Design review of a nanobody against the MntA antitoxin

The target was a type VII toxin-antitoxin system MntA family adenylyltransferase antitoxin from Gammaproteobacteria: MTSKQNDIIKQLKELAENNADIAVLWLYGSRAKGTEHENSDYDLAIAFKDFSLSNEDAYLRPNLLKLDIATALQYPEDKISVVDVNRAPVYLAFNIIETGVVLYTDGSNRFYTECNRVWSQLNYLQKENRLE

The starting binder was a 124-residue nanobody: QVQLVESGGGLVQAGGSLRLSCAASRRTDSIYRMAWFRQAPGKEREFVAKILWVIGFTTYGDSVKGRFTISRDKGKNTVYLQMDSLKPEDTAVYYCAANAPGDDYPAGYVFKYWGQGTQVTVSS

The two are predicted to dock like this:
């Protein structure tokens, strides 16, 4: 673990604390698993609070947040990935909750409700595949 | 802060069974994962089993798959390791581990809190 990576993680936590639309922030992928290279992306997943956005705005929100993160951290945007956990494919969402690291929660029960939602959706999808 | 207390270790003959317990200090829904690791003399710490606390999803190390079962009792904030068909190779100090949402990076192994360990010895 490099001191540069520790600094970036600290800044990500602070950014999430100061963003009212973030309920949960995960780090996932190679950096969460300890299999990263120095050039590996920071793979980030968010449980967003605002469900009143249009579908178009909700679709764009993760990319806009990625750009804000890149600017705030002075870090290359092509090395940052942001996913809305509520819009991710179910197998990706489950991988995030299974292997990811929670960097921030807003103190609500949102972390726990997302775990339960993703688990329920995965079970439903697997049951439907078996009934084919 | 989470404190972990293991119990249930001891001496058992090969083929026998033991059940380990690990009680976590009471906190409001602050547990994300609980796990068991083990370390034999002269060897690196080895992953044994993990449970996602909220949903109960379990994962096992290859060397114990089919013989060991991890489970939890949410009401008691306790995780268990049922060890069946024990072999001399299972002899080790067994450690309980846990994390909570928001635990500090670098949690590449995702466990911040560790118990003191309990000795399991399997005689041939």
């Amino acid at each position: 673990m490099t001191s540069k990576q520790n600094d970036i993680i600290k800044q990500l936590k602070e950014l999430a604390e100061n963003n009212a639309d973030i309920a949960v922030l995960w780090l996932y992928g190679s950096r969460a698993k300890g299999t990263e290279h120095e050039n590996s992306d920071y793979d980030l997943a968010i449980a967003f609070k605002d469900f009143s956005l249009s579908n178009e705005d909700a679709y764009l929100r993760p990319n806009l947040l990625k750009l804000d993160i890149a600017t705030a951290l002075q870090y290359p945007e092509d090395k940052i990935s942001v996913v809305d956990v509520n819009r991710a494919p179910v197998y990706l969402a489950f991988n995030i909750i299974e292997t990811g690291v929670v960097l921030y929660t807003d103190g609500s029960n949102r972390f726990y409700t997302e775990c339960n939602r993703v688990w329920s959706q995965l079970n439903y999808l697997q049951k439907e595949n078996r009934l084919e | 802060q989470v404190q972990l207390v293991e119990s249930g270790g001891g001496l058992v003959q090969a083929g026998g069974s033991l059940r380990l317990s690990c009680a976590a200090s009471r906190r409001t829904d602050s547990i994300y994962r609980m796990a068991w690791f083990r370390q034999a003399p002269g060897k690196e710490r080895e992953f044994v089993a993990k449970i996602l606390w909220v949903i109960g999803f379990t994962t096992y190390g290859d060397s114990v798959k089919g013989r060991f079962t991890i489970s939890r009792d949410k009401g008691k904030n306790t995780v268990y390791l049922q060890m069946d068909s024990l072999k001399p190779e299972d002899t080790a100090v067994y450690y309980c581990a846990a994390n909570a949402p928001g635990d500090d990076y670098p949690a590449g192994y995702v466990f911040k809190y560790w118990g003191q360990g309990t000795q399991v010895t399997v005689s041939s």

The site centred on the target strand bearing Val101 and Val102 and the nearby helices carrying Phe94, Glu98, Phe111, Tyr112 and Trp119, with the N-terminal helix alongside. Numbering is sequential along each chain and follows no antibody scheme. All structures and effects on binding were computed, and none was measured. The starting nanobody was the first baseline.

The S30I, Y105H form of the binder was predicted to grip the target about as tightly as the baseline, which was kept. In CDR1, Ile30 gained a backbone hydrogen bond to target Tyr112. In CDR3, Tyr105 had hydrogen-bonded to target Gln5 and the Arg31 backbone, whereas histidine only grazed target Val101. Either those bonds mattered little or gains elsewhere offset them.

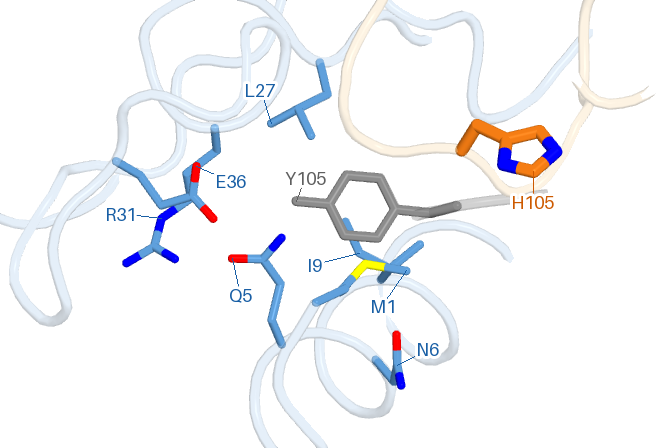
Y105H is shown with the old side chain gray, the new one orange, and target residues including Gln5, Ile9 and Arg31 blue. Here and below, any dashes link polar atoms that lie close in one sampled model; the description keeps to bonds found in a majority of the models.

The Y32L, F57H mutant was expected to bind far less avidly than the baseline. Tyr32 in CDR1 had hydrogen-bonded to the target's Ile97 backbone and rested against its Val102 and Phe111, while Phe57 in CDR2 had covered target Phe94, Glu98 and Trp119. The variant could not be placed reliably, so its own contacts were unknown.

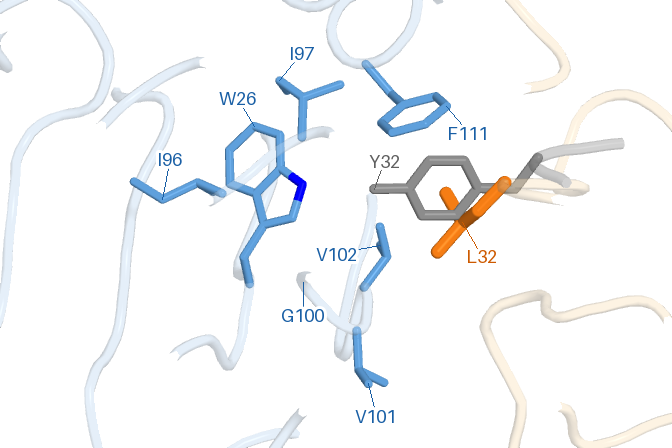
Y32L is shown with target Ile97, Val102 and Phe111.

Introducing I55W and Y105W gave much looser predicted binding. Ile55 in CDR2 had fitted against target Cys115 and Trp119, and binder Tyr105 against target Met1 and Ile9. Tryptophan may have been too bulky at either position, though no dependable structure emerged to show it.

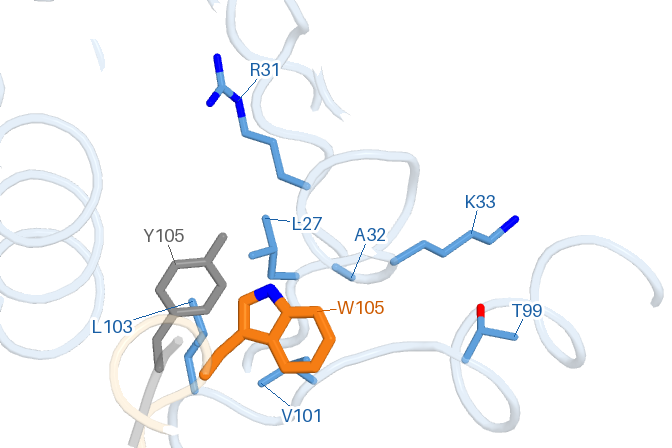
Y105W is overlaid on the earlier pose, near target Leu27, Arg31 and Val101.

In brief, the prediction for Y32S with I55W was far worse. Serine removed the ring that had met target Val102 and Phe111, and tryptophan again enlarged the side chain facing target Cys115. Either could explain why the binder found no convincing placement.

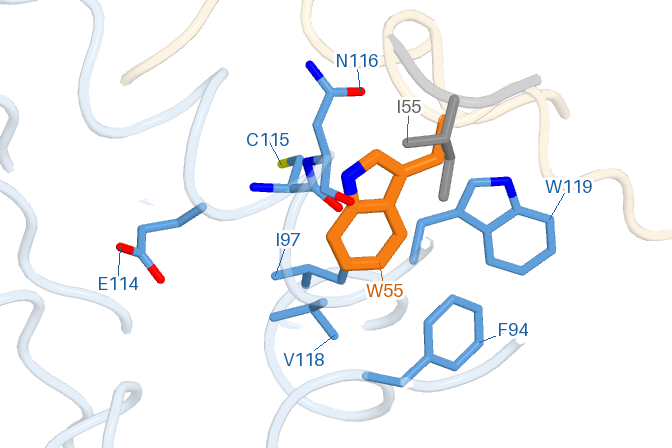
I55W is overlaid on the earlier pose, near target Phe94, Cys115 and Trp119.

The V54E, F57G variant was predicted to bind far less tightly than the baseline. Val54 in CDR2 had leaned on target Tyr112. Putting a charge there while deleting the ring at binder position 57 plausibly undermined the loop's hydrophobic contacts, but the new arrangement was unresolved.

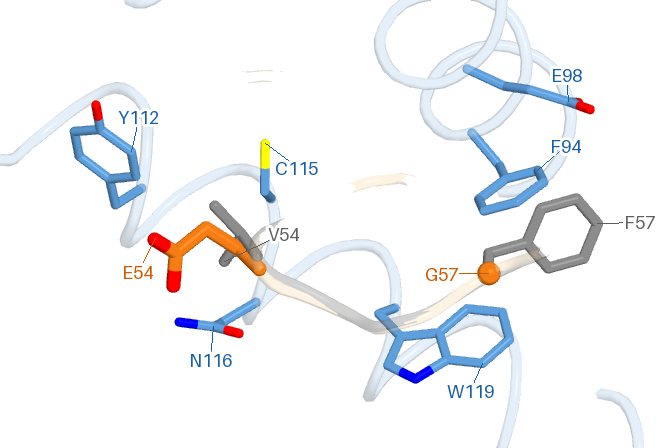
F57G and V54E are overlaid on the earlier pose, near target Phe94, Tyr112 and Trp119.

The I31M, K112N form gripped the target more tightly in the model and became the baseline. Met31 in CDR1 only brushed target Phe111 and Tyr112, much as isoleucine had brushed Tyr112, and binder position 112 in CDR3 made no lasting contact before or after. The benefit may have been indirect, since binder Tyr32 gained contact with target Ile97 and a hydrogen bond to the Gly100 backbone, and the backbone of binder Ser30 bonded to target Tyr112.

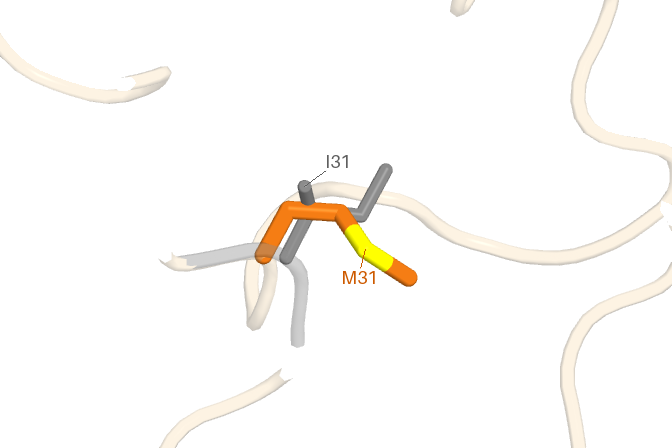
I31M is shown with no target residue close enough to draw.

The R33Q, D103Q mutant was expected to bind far less avidly than this baseline. Arg33 in CDR1 had hydrogen-bonded to the backbone of target Glu98 and Gly100, whereas Asp103 in CDR3 had only skimmed target Lys13 and Val102. Losing arginine's reach seemed the likelier cause, although the variant's position was uncertain.

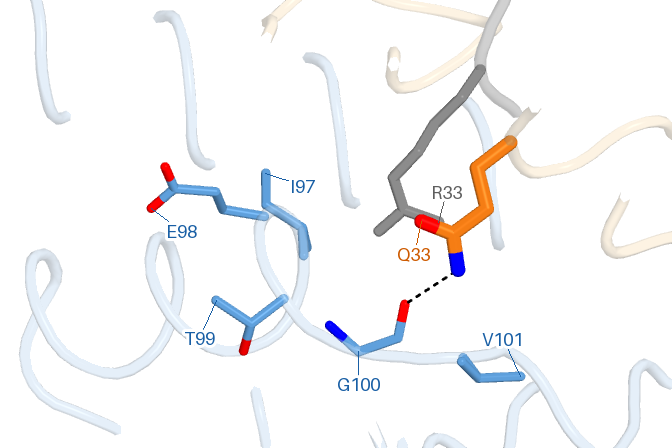
R33Q is shown with target Glu98, Thr99 and Gly100.

With I55L and T59I introduced in CDR2, modelled binding became much looser. Leucine branches differently from isoleucine and may have fitted target Cys115 and Trp119 poorly, while Ile59 removed a hydroxyl near target Glu98. No trustworthy complex was available to separate these explanations.

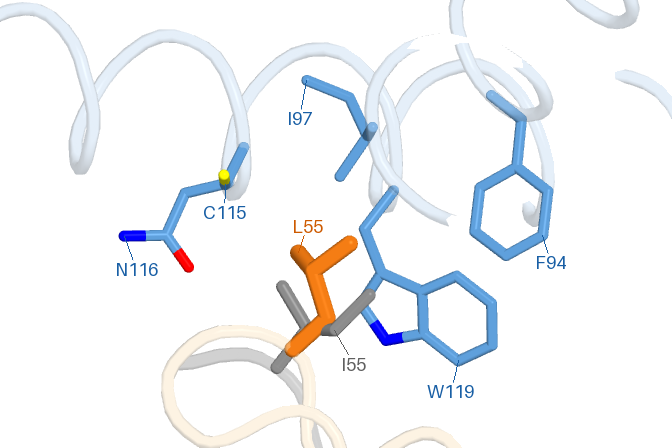
I55L is overlaid on the earlier pose, near target Cys115 and Trp119.

The computed verdict on R33V with L52N was far worse. Valine could not supply arginine's side-chain hydrogen bonds to the target backbone, and asparagine replaced a CDR2 leucine that had lain against target Glu98. The binding geometry was unsettled, and neither substitution could be blamed alone.

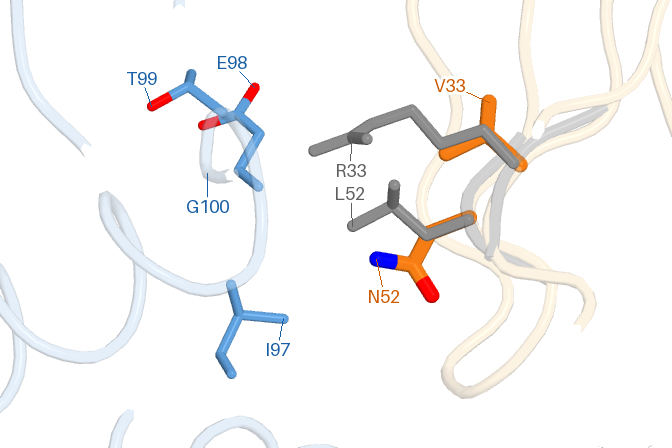
R33V and L52N are overlaid on the earlier pose, near target Glu98 and Gly100.

The F57L, Y109F variant was predicted to bind much less tightly than the baseline. Leucine kept position 57 hydrophobic but offered less surface to target Phe94 and Trp119. Tyr109 in CDR3 had made no consistent contact, though it might have supported the loop. The new contacts could not be established.

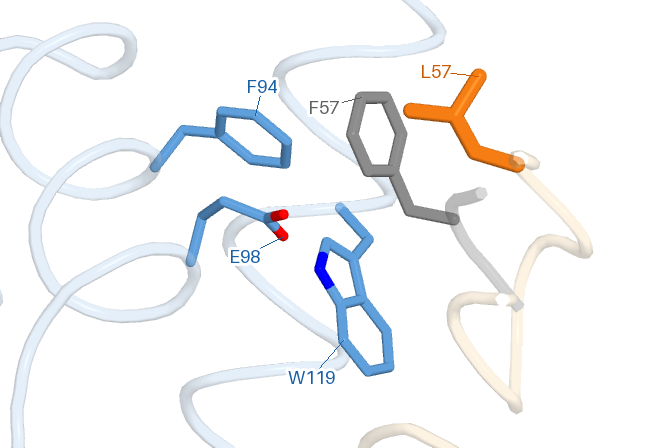
F57L is shown with target Phe94, Glu98 and Trp119.

The Y32F, G108P form was modelled as gripping far less tightly. Binder Tyr32 had hydrogen-bonded to the backbone of target Ile97 and Gly100, and phenylalanine lacks its hydroxyl. Gly108 had no regular target partner, but proline could have distorted CDR3. Without a credible placement, both explanations stayed open.

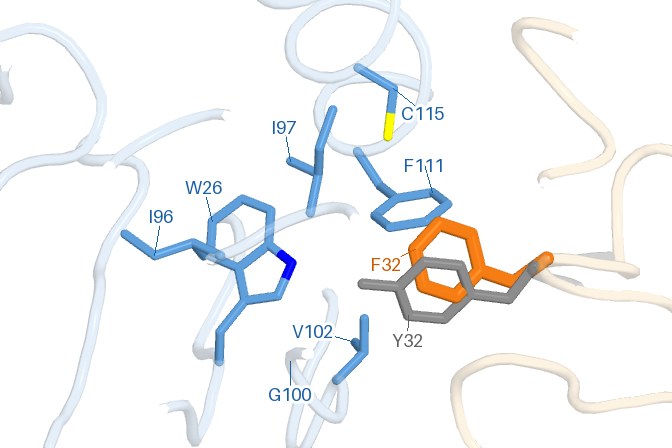
Y32F is shown with target Ile97, Gly100 and Phe111.

The F57K, D104E mutant was expected to bind more avidly than the baseline and replaced it. Lys57 kept phenylalanine's contacts with target Phe94 and Trp119 and formed a salt bridge with target Glu98. A hydrocarbon stem ending in a positive charge appeared well suited to this aromatic patch bordered by an acid. In CDR3, Asp104 had formed a salt bridge with target Lys13, whereas Glu104 merely grazed target Asn6. Lysine was thus the likelier contributor, though it was not tested alone.

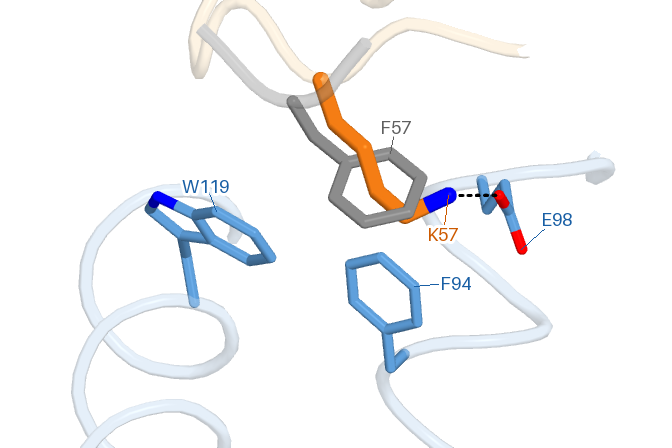
F57K is shown with target Phe94, Glu98 and Trp119.

Introducing M31I and L52N gave tighter predicted binding, and both were carried forward. Binder position 31 returned to isoleucine, with no stable contact before or after. Asn52 hydrogen-bonded to target Glu98, plausibly suiting the carboxylate better than leucine's nonpolar contact, and binder Asp103 settled against target Lys13. This cast suspicion on R33V in the earlier pairing with L52N, although the baseline had since changed.

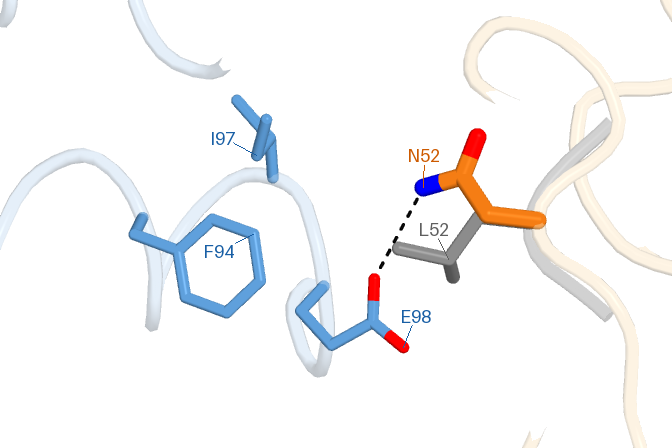
L52N is shown with target Phe94, Ile97 and Glu98.

Summed up, Y32E with E104D was predicted to be far worse. Glu32 retained tyrosine's contacts with target Val101, Val102 and Phe111, but probably paid for holding a charge against that nonpolar surface. Binder Glu104 had by then formed a salt bridge with target Lys10, which the shorter aspartate lost, and binder Asp103 also drew away from target Lys10 and Lys13.

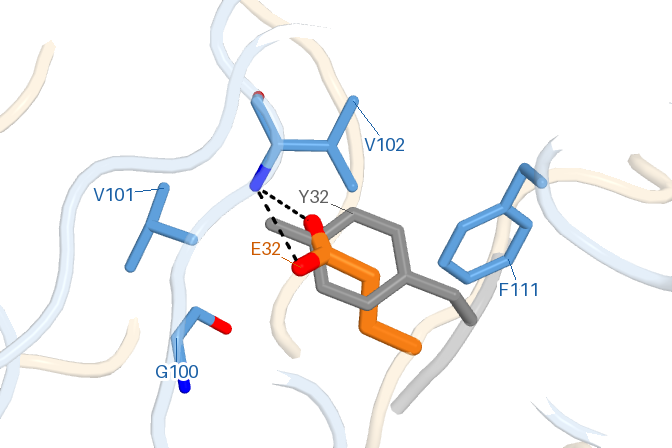
Y32E is shown with target Val101, Val102 and Phe111.

The Y32E, A100L variant was expected to bind far less tightly than the baseline. Glu32 again kept its contacts, while in CDR3 Leu100 lost alanine's faint touch on target Val102, and Asp103 again left the target's two lysines. The repeated result implicated Y32E without isolating it.

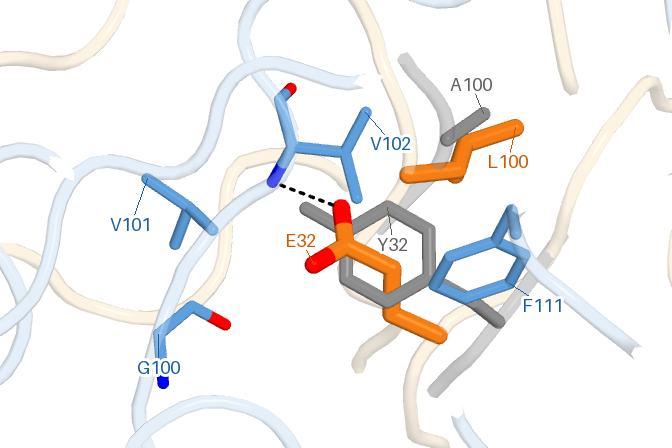
Y32E and A100L are shown with target Val101, Val102 and Phe111.

The best design carried L52N, F57K, D104E and K112N. It was predicted to bind far better than the start, with moderate confidence in its interface.

Final sequence: QVQLVESGGGLVQAGGSLRLSCAASRRTDSIYRMAWFRQAPGKEREFVAKINWVIGKTTYGDSVKGRFTISRDKGKNTVYLQMDSLKPEDTAVYYCAANAPGDEYPAGYVFNYWGQGTQVTVSS

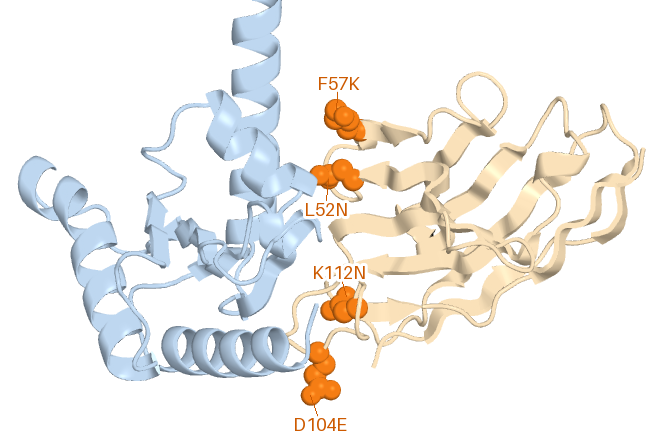
The final complex is shown with the target pale blue, the binder pale orange and side chains that differ from the start as orange spheres.

Substitutions always came in pairs, so preferences at single positions remained inferences. The predictions favored keeping binder Tyr32 against target Val101, Val102 and Phe111, with binder Arg33 bonding to the adjacent backbone. In CDR2 they favored compact hydrophobic Val54 and Ile55 near target Cys115, and polar partners for target Glu98 in Asn52 and a Lys57 long enough to cover target Phe94 and Trp119 as well. In CDR3, the unvaried Gly102 paired with the backbone of target Val102, and acidic Asp103 and Glu104 met the lysines of the target's N-terminal helix. The predictions disfavored every variant that replaced binder Tyr32, Arg33 or Ile55, along with those carrying glutamate at position 54 or histidine, glycine or leucine at 57.